# Mutations in a nanobody designed against Enhancer of rudimentary homolog

Target, Enhancer of rudimentary homolog: QSHTILLVQPTKRPEGRTYADYESVNECMEGVCKMYEEHLKRMNPNSPSITYDISQLFDFIDDLADLSCLVYRADTQTYQPYNKDWIKEKIYVLLRRQAQQAGK

Starting nanobody (VHH): EVQLVESGGGLVKPGGSLRLSCAASGFTFSSVAVAWFRQAPGKEREFVSAINADGSTSYARSVKGRFTISRDNAKNSLYLQMNSLRAEDTAVYYCAAKLVRFDGNRVEVIYYWGQGTLVTVSS

The site included a target strand at I50 to D53 and an adjoining helical surface formed by I54, Y92, L95 and R96. In the starting binder, CDR3 ran along this strand, with N105, V107 and V109 making backbone hydrogen bonds to target I54, Y52 and I50, respectively. Binder F102 lay against the helical surface, and binder K98 formed a salt bridge with target E37.

All structures and effects described here were computed, and none was measured. Residues are numbered sequentially along each chain, without an antibody numbering scheme. Mutations always refer to the binder, and each candidate was built from and compared with the reference, the best design up to that point.

## Candidate 1: F102->W

F102->W in CDR3 was computed to be unfavorable and was discarded. Phenylalanine had contacted target I54, Y92, L95 and R96, whereas tryptophan kept only Y92. Binder L99 also lost target A102, and binder V107 lost target L95. The larger ring probably fitted poorly and disturbed the surrounding loop.

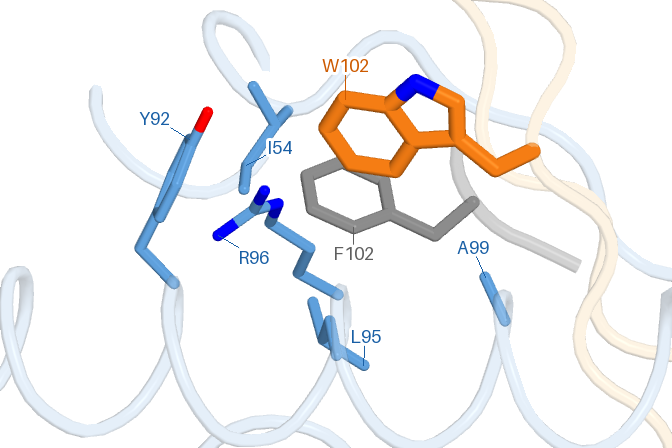
F102->W beside target I54, Y92, L95 and R96, with the old side chain in gray, the new one in orange and target residues in blue. Here and below, any dashes link polar atoms that lie close in one sampled model; the text follows the consensus of the predictions, so the two can differ.

## Candidate 2: S58->F, L99->I, F102->M, D103->R

S58->F in CDR2, with L99->I, F102->M and D103->R in CDR3, came out about level in the prediction, so the reference stood. F58 gained packing against target E27 and E30. M102 kept target L95 and R96 and reached A99, but gave up I54 and Y92. I99 only grazed the target, R103 made no lasting contact, and binder R106 lost its salt bridge to target D53. Gains and losses may have canceled.

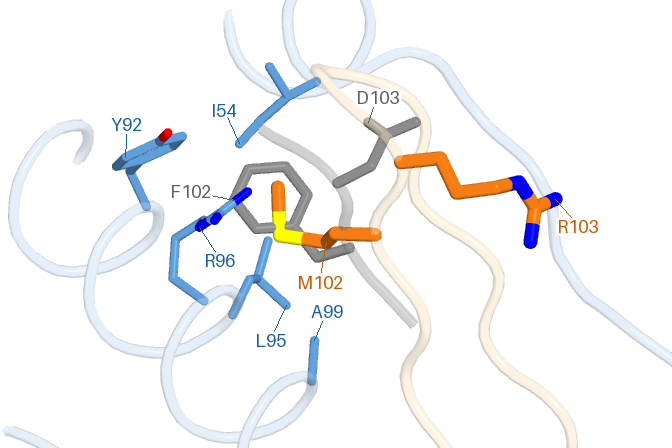
F102->M and D103->R near target I54, Y92, L95, R96 and A99.

## Candidate 3: S58->D

S58->D was predicted to be tolerated, without benefit, and was not kept. Serine had only brushed target E27, and aspartate made no stable contact, so there was apparently little to lose.

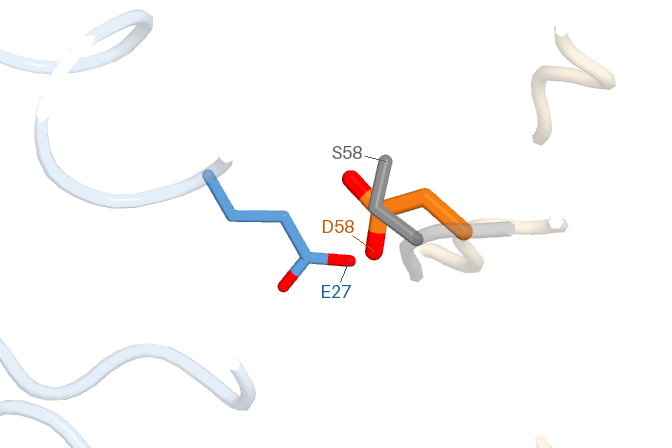
S58->D near target E27.

## Candidate 4: S31->M, A53->K, F102->M, V109->L

The combination of S31->M, A53->K, F102->M and V109->L came out behind in the prediction and was dropped. M31 in CDR1 rested on target Q101, K53 in CDR2 grazed target R97, and L109 added packing with target E37, I50 and Y52. However, M102 again lacked the contacts with target I54 and Y92, and binder R106 lost its packing on target Y52 and its salt bridge to D53. Since methionine had been tolerated in candidate 2, it could not be singled out as the cause.

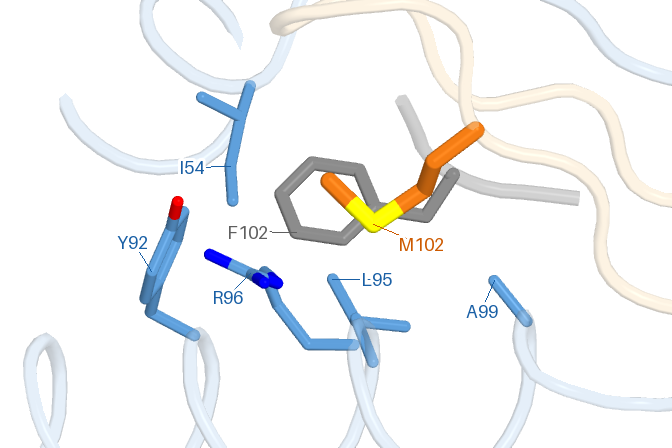
F102->M with target I54, Y92, L95, R96 and A99.

## Candidate 5: S58->R, I110->T

Together, S58->R and I110->T were computed to be favorable, and this candidate became the reference. T110 in CDR3 settled against target S49, which isoleucine had scarcely reached; a smaller, polar side chain may suit that loop serine. R58 had no steady partner, and binder L99 lost target A102. These modest changes did not reveal which mutation mattered.

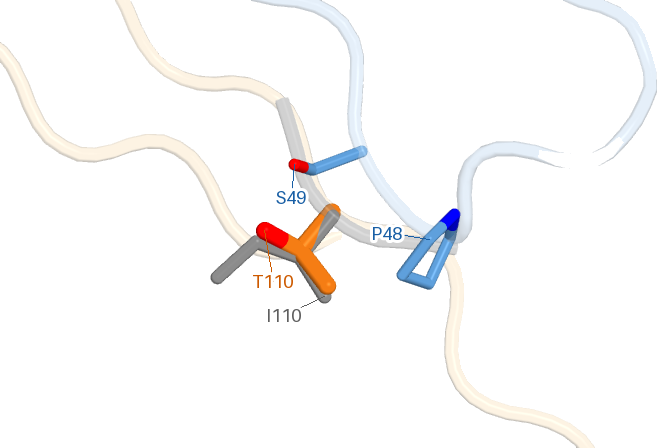
I110->T beside target P48 and S49.

## Candidate 6: T28->Y, G104->W

T28->Y with G104->W was predicted to be neutral, and neither was retained. Y28 in CDR1 reached target G103, while the bulky W104 only skimmed target R96. Binder R58 gained a salt bridge to target E27, perhaps offset by binder R106 losing its interactions with target T51 and D53.

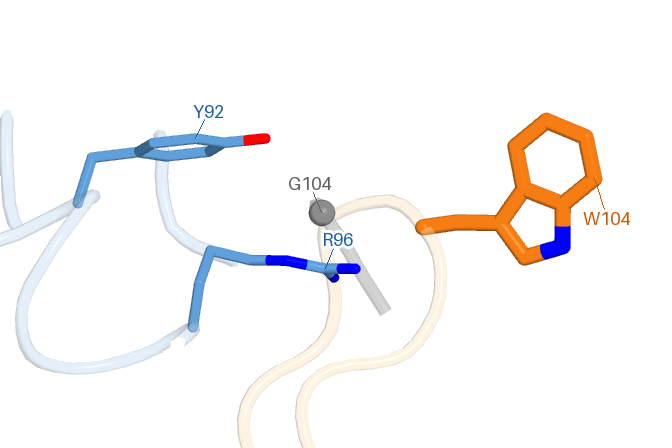
G104->W near target Y92 and R96.

## Candidate 7: S31->N

S31->N made no appreciable difference in the prediction, leaving the reference unchanged. Serine had packed against target Q101 and hydrogen-bonded to its backbone, whereas asparagine only lightly touched target Q100. The serine contacts therefore seemed dispensable.

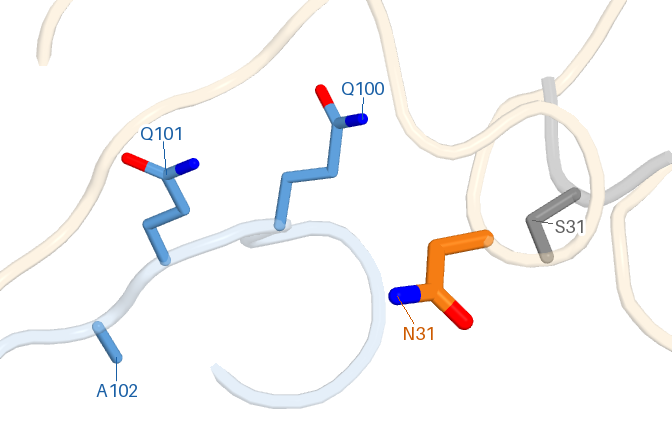
S31->N beside target Q100, Q101 and A102.

## Candidate 8: D54->G, F102->L, D103->E, T110->I

D54->G, F102->L, D103->E and T110->I were jointly predicted to be damaging and were rejected. L102 held target I54 and R96 but not Y92 or L95, and restoring I110 loosened the contact with target S49. Neither G54 nor E103 engaged the target, and binder R106 lost its polar links to target T51 and D53. Poorer CDR3 packing was a plausible cause.

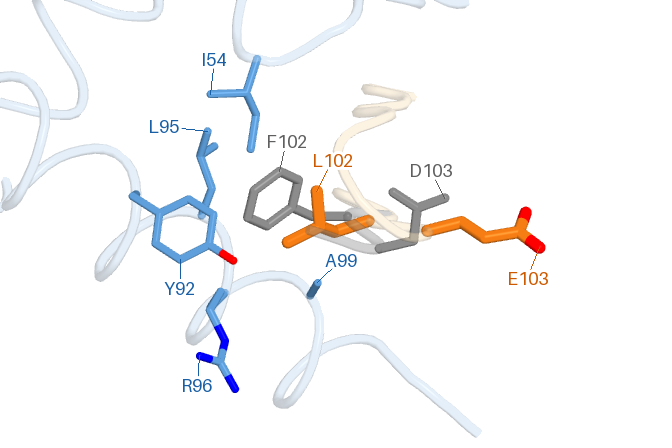
F102->L and D103->E near target I54, Y92, L95 and R96.

## Candidate 9: V107->D

V107->D was computed to be unfavorable, so valine stayed. It had paired with the backbone of target Y52 and packed against Y52 and L95. With aspartate the pose shifted: binder D107 paired with target I54, and binder V109 with target Y52. A charge was probably ill suited to this hydrophobic spot, causing the strand pairing to slip.

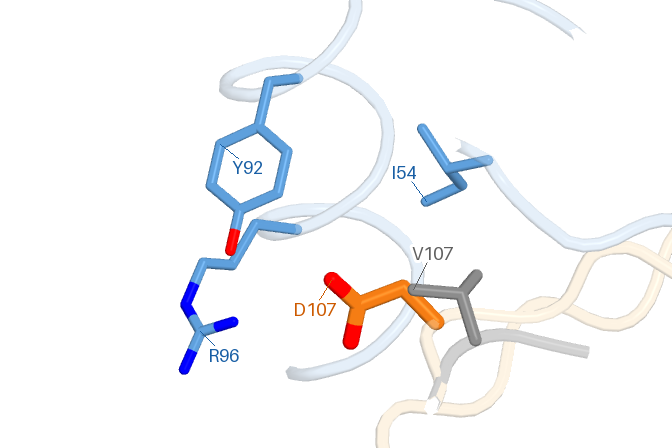
V107->D near target I54, Y92 and R96, with the old binder superimposed on the new pose.

## Candidate 10: E108->P, T110->N

With E108->P and T110->N, the candidate came out far behind in the prediction and was set aside. N110 still contacted target S49, but P108 largely lost the glutamate's packing on target T51. Binder R106 also let go of T51, and binder V100 of target Q98. Proline restricts the backbone and lacks an amide hydrogen, so it may have distorted the paired strand, although it was not tested alone.

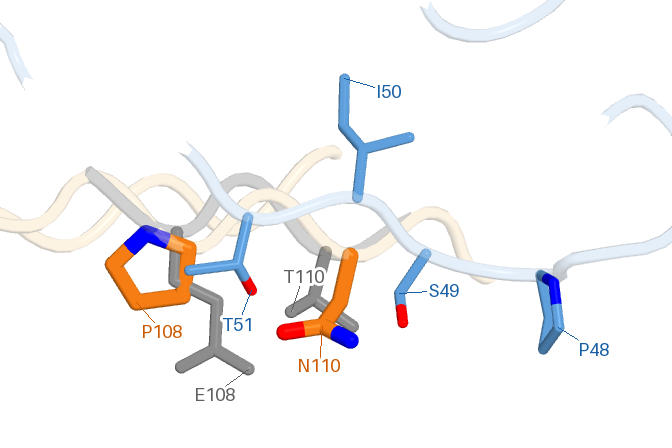
E108->P and T110->N along target P48, S49, I50 and T51.

## Candidate 11: T28->S, E108->S, V109->F, Y111->L

T28->S, E108->S, V109->F and Y111->L were computed to be strongly unfavorable as a set, and none was kept. The backbone partner of binder position 109 moved from target I50 to Y52, and that of position 111 from target P48 to I50. F109 packed against target Y52 and L95, the surface used by V107 in the reference, while binder R106 lost target T51 and Y52. Both new serines made only marginal contact. The altered strand register likely contributed to the result.

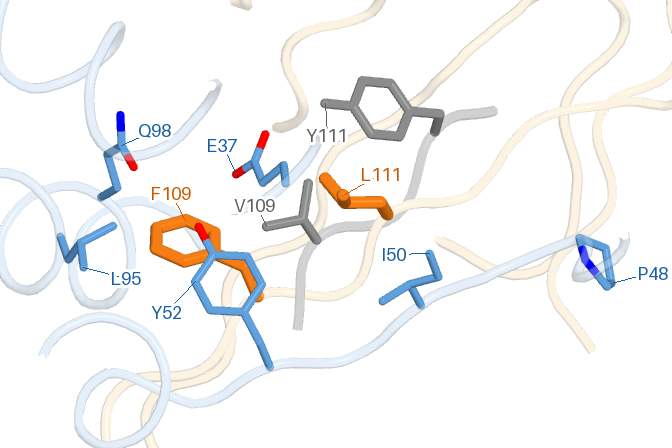
V109->F and Y111->L with target E37, P48, I50, Y52 and L95.

## Candidate 12: T28->Q, F102->I

T28->Q and F102->I were predicted to be damaging, and the reference held. Position 28 had no steady contact before or after. I102 touched target I54, R96 and A99 but, like leucine, missed Y92 and L95, and binder R106 again lost its polar interactions. A branched aliphatic side chain appeared unable to span the surface covered by the phenyl ring.

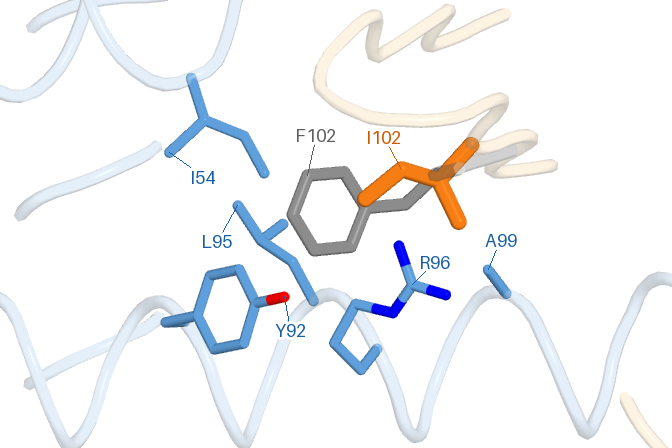
F102->I beside target I54, Y92, L95, R96 and A99.

## Candidate 13: S31->N, D54->E, K98->R, N105->D

S31->N, D54->E, K98->R and N105->D came out ahead in the prediction, and all were carried into the new reference. E54 packed against and hydrogen-bonded to target N26, which the shorter aspartate had not engaged. Nearby in CDR2, S56 gained contacts with target S24 and E27, and binder T57 a hydrogen bond to target E23.

R98 preserved the salt bridge to target E37, D105 kept its backbone bond to target I54 while adding packing there, and N31 lay against target Q101. Binder V107 lost target L95. The broader CDR2 contact may explain the gain, but no mutation could be credited individually.

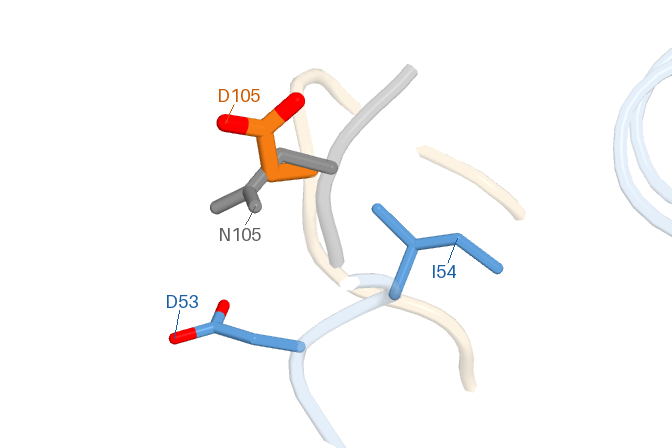
N105->D beside target D53 and I54.

## Candidate 14: R101->S

R101->S was predicted to be tolerated but offered no advantage and was not adopted. Both side chains merely grazed target A99, suggesting that the charge at this CDR3 position contributed little.

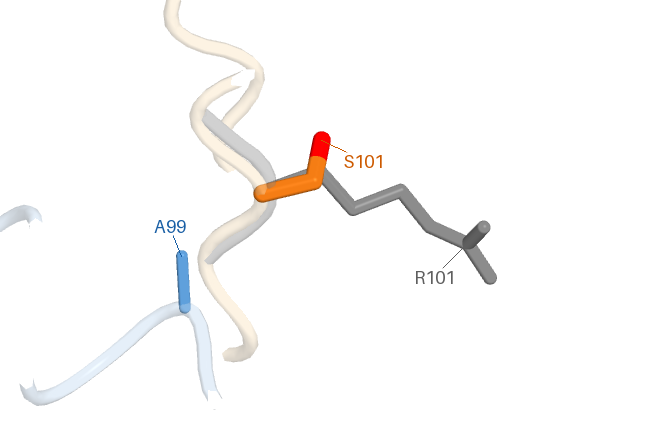
R101->S near target A99.

## Candidate 15: A33->I

A33->I in CDR1 was predicted to be highly advantageous and entered the reference. Alanine had made no lasting contact, whereas isoleucine packed against target E30. Along the same loop, T28 gained a backbone hydrogen bond to target Q100, and N31 bonded to the backbone of target R97 and packed against target Q98. The larger side chain probably filled a gap beside the glutamate's methylene groups and helped seat CDR1.

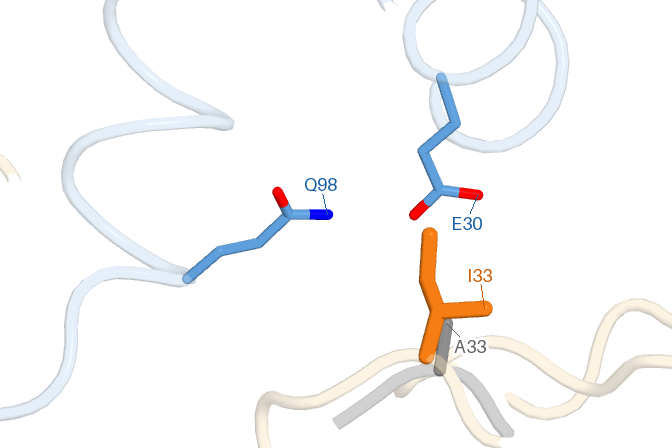
A33->I with target E30 and Q98.

## Candidate 16: R58->E, V100->G, G104->N, R106->S

R58->E, V100->G, G104->N and R106->S put the candidate far behind in the prediction and were discarded. In the reference, R58 now formed a salt bridge with target E27 and a hydrogen bond to the backbone of target D21; E58 lost both and paired with target K34 instead. G100 lost valine's hold on target Q98, A99 and Q100, N104 lost the backbone bond to target R96, and S106 scarcely reached target Y52 and D53. The recently gained contacts of binder T28 and N31 also disappeared. With losses across all the CDRs, no single cause could be assigned.

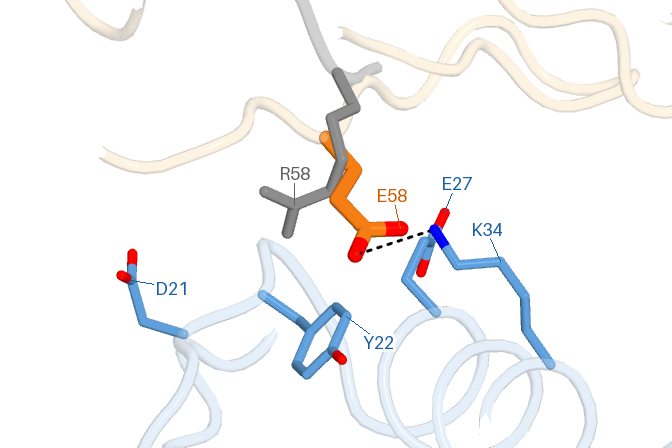
R58->E near target D21, Y22, E27 and K34.

## Final design

The best design was candidate 15: EVQLVESGGGLVKPGGSLRLSCAASGFTFSNVIVAWFRQAPGKEREFVSAINAEGSTRYARSVKGRFTISRDNAKNSLYLQMNSLRAEDTAVYYCAARLVRFDGDRVEVTYYWGQGTLVTVSS

It carried S31->N, A33->I, D54->E, S58->R, K98->R, N105->D and I110->T. It came out far ahead of the starting design in the prediction, and its interface was modeled with confidence.

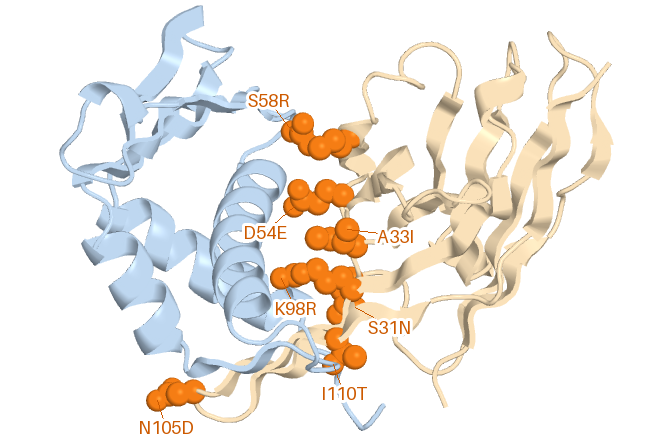
The final complex, with the target in pale blue, the binder in pale orange and side chains that differ from the start as orange spheres.

## What the target wants from a binder

The predictions favored a CDR3 whose positions 105, 107 and 109 paired with the backbone of target I54, Y52 and I50, with compact hydrophobic valines at 107 and 109. Of the residues tried at binder position 102, only phenylalanine covered target I54, Y92, L95 and R96 together. The best design also had a basic residue at 98 facing target E37, valine at 100 against target Q98 and A99, arginine at 106 over target Y52 and D53, and threonine at 110 beside target S49.

Beyond CDR3, the predictions favored extending the interface onto target D21 to E30. Isoleucine at binder position 33, against target E30, was the only gain traced to a single mutation. Glutamate at 54 reaching target N26 and arginine at 58 facing target E27 each arrived as part of a favorable combination.

The predictions argued against tryptophan at binder position 102 and aspartate at 107. Less certainly, because they were tested in combinations, they also disfavored leucine or isoleucine at 102, proline at 108, an aromatic residue at 109, a reversed charge at 58, and shortened side chains at 100 and 106.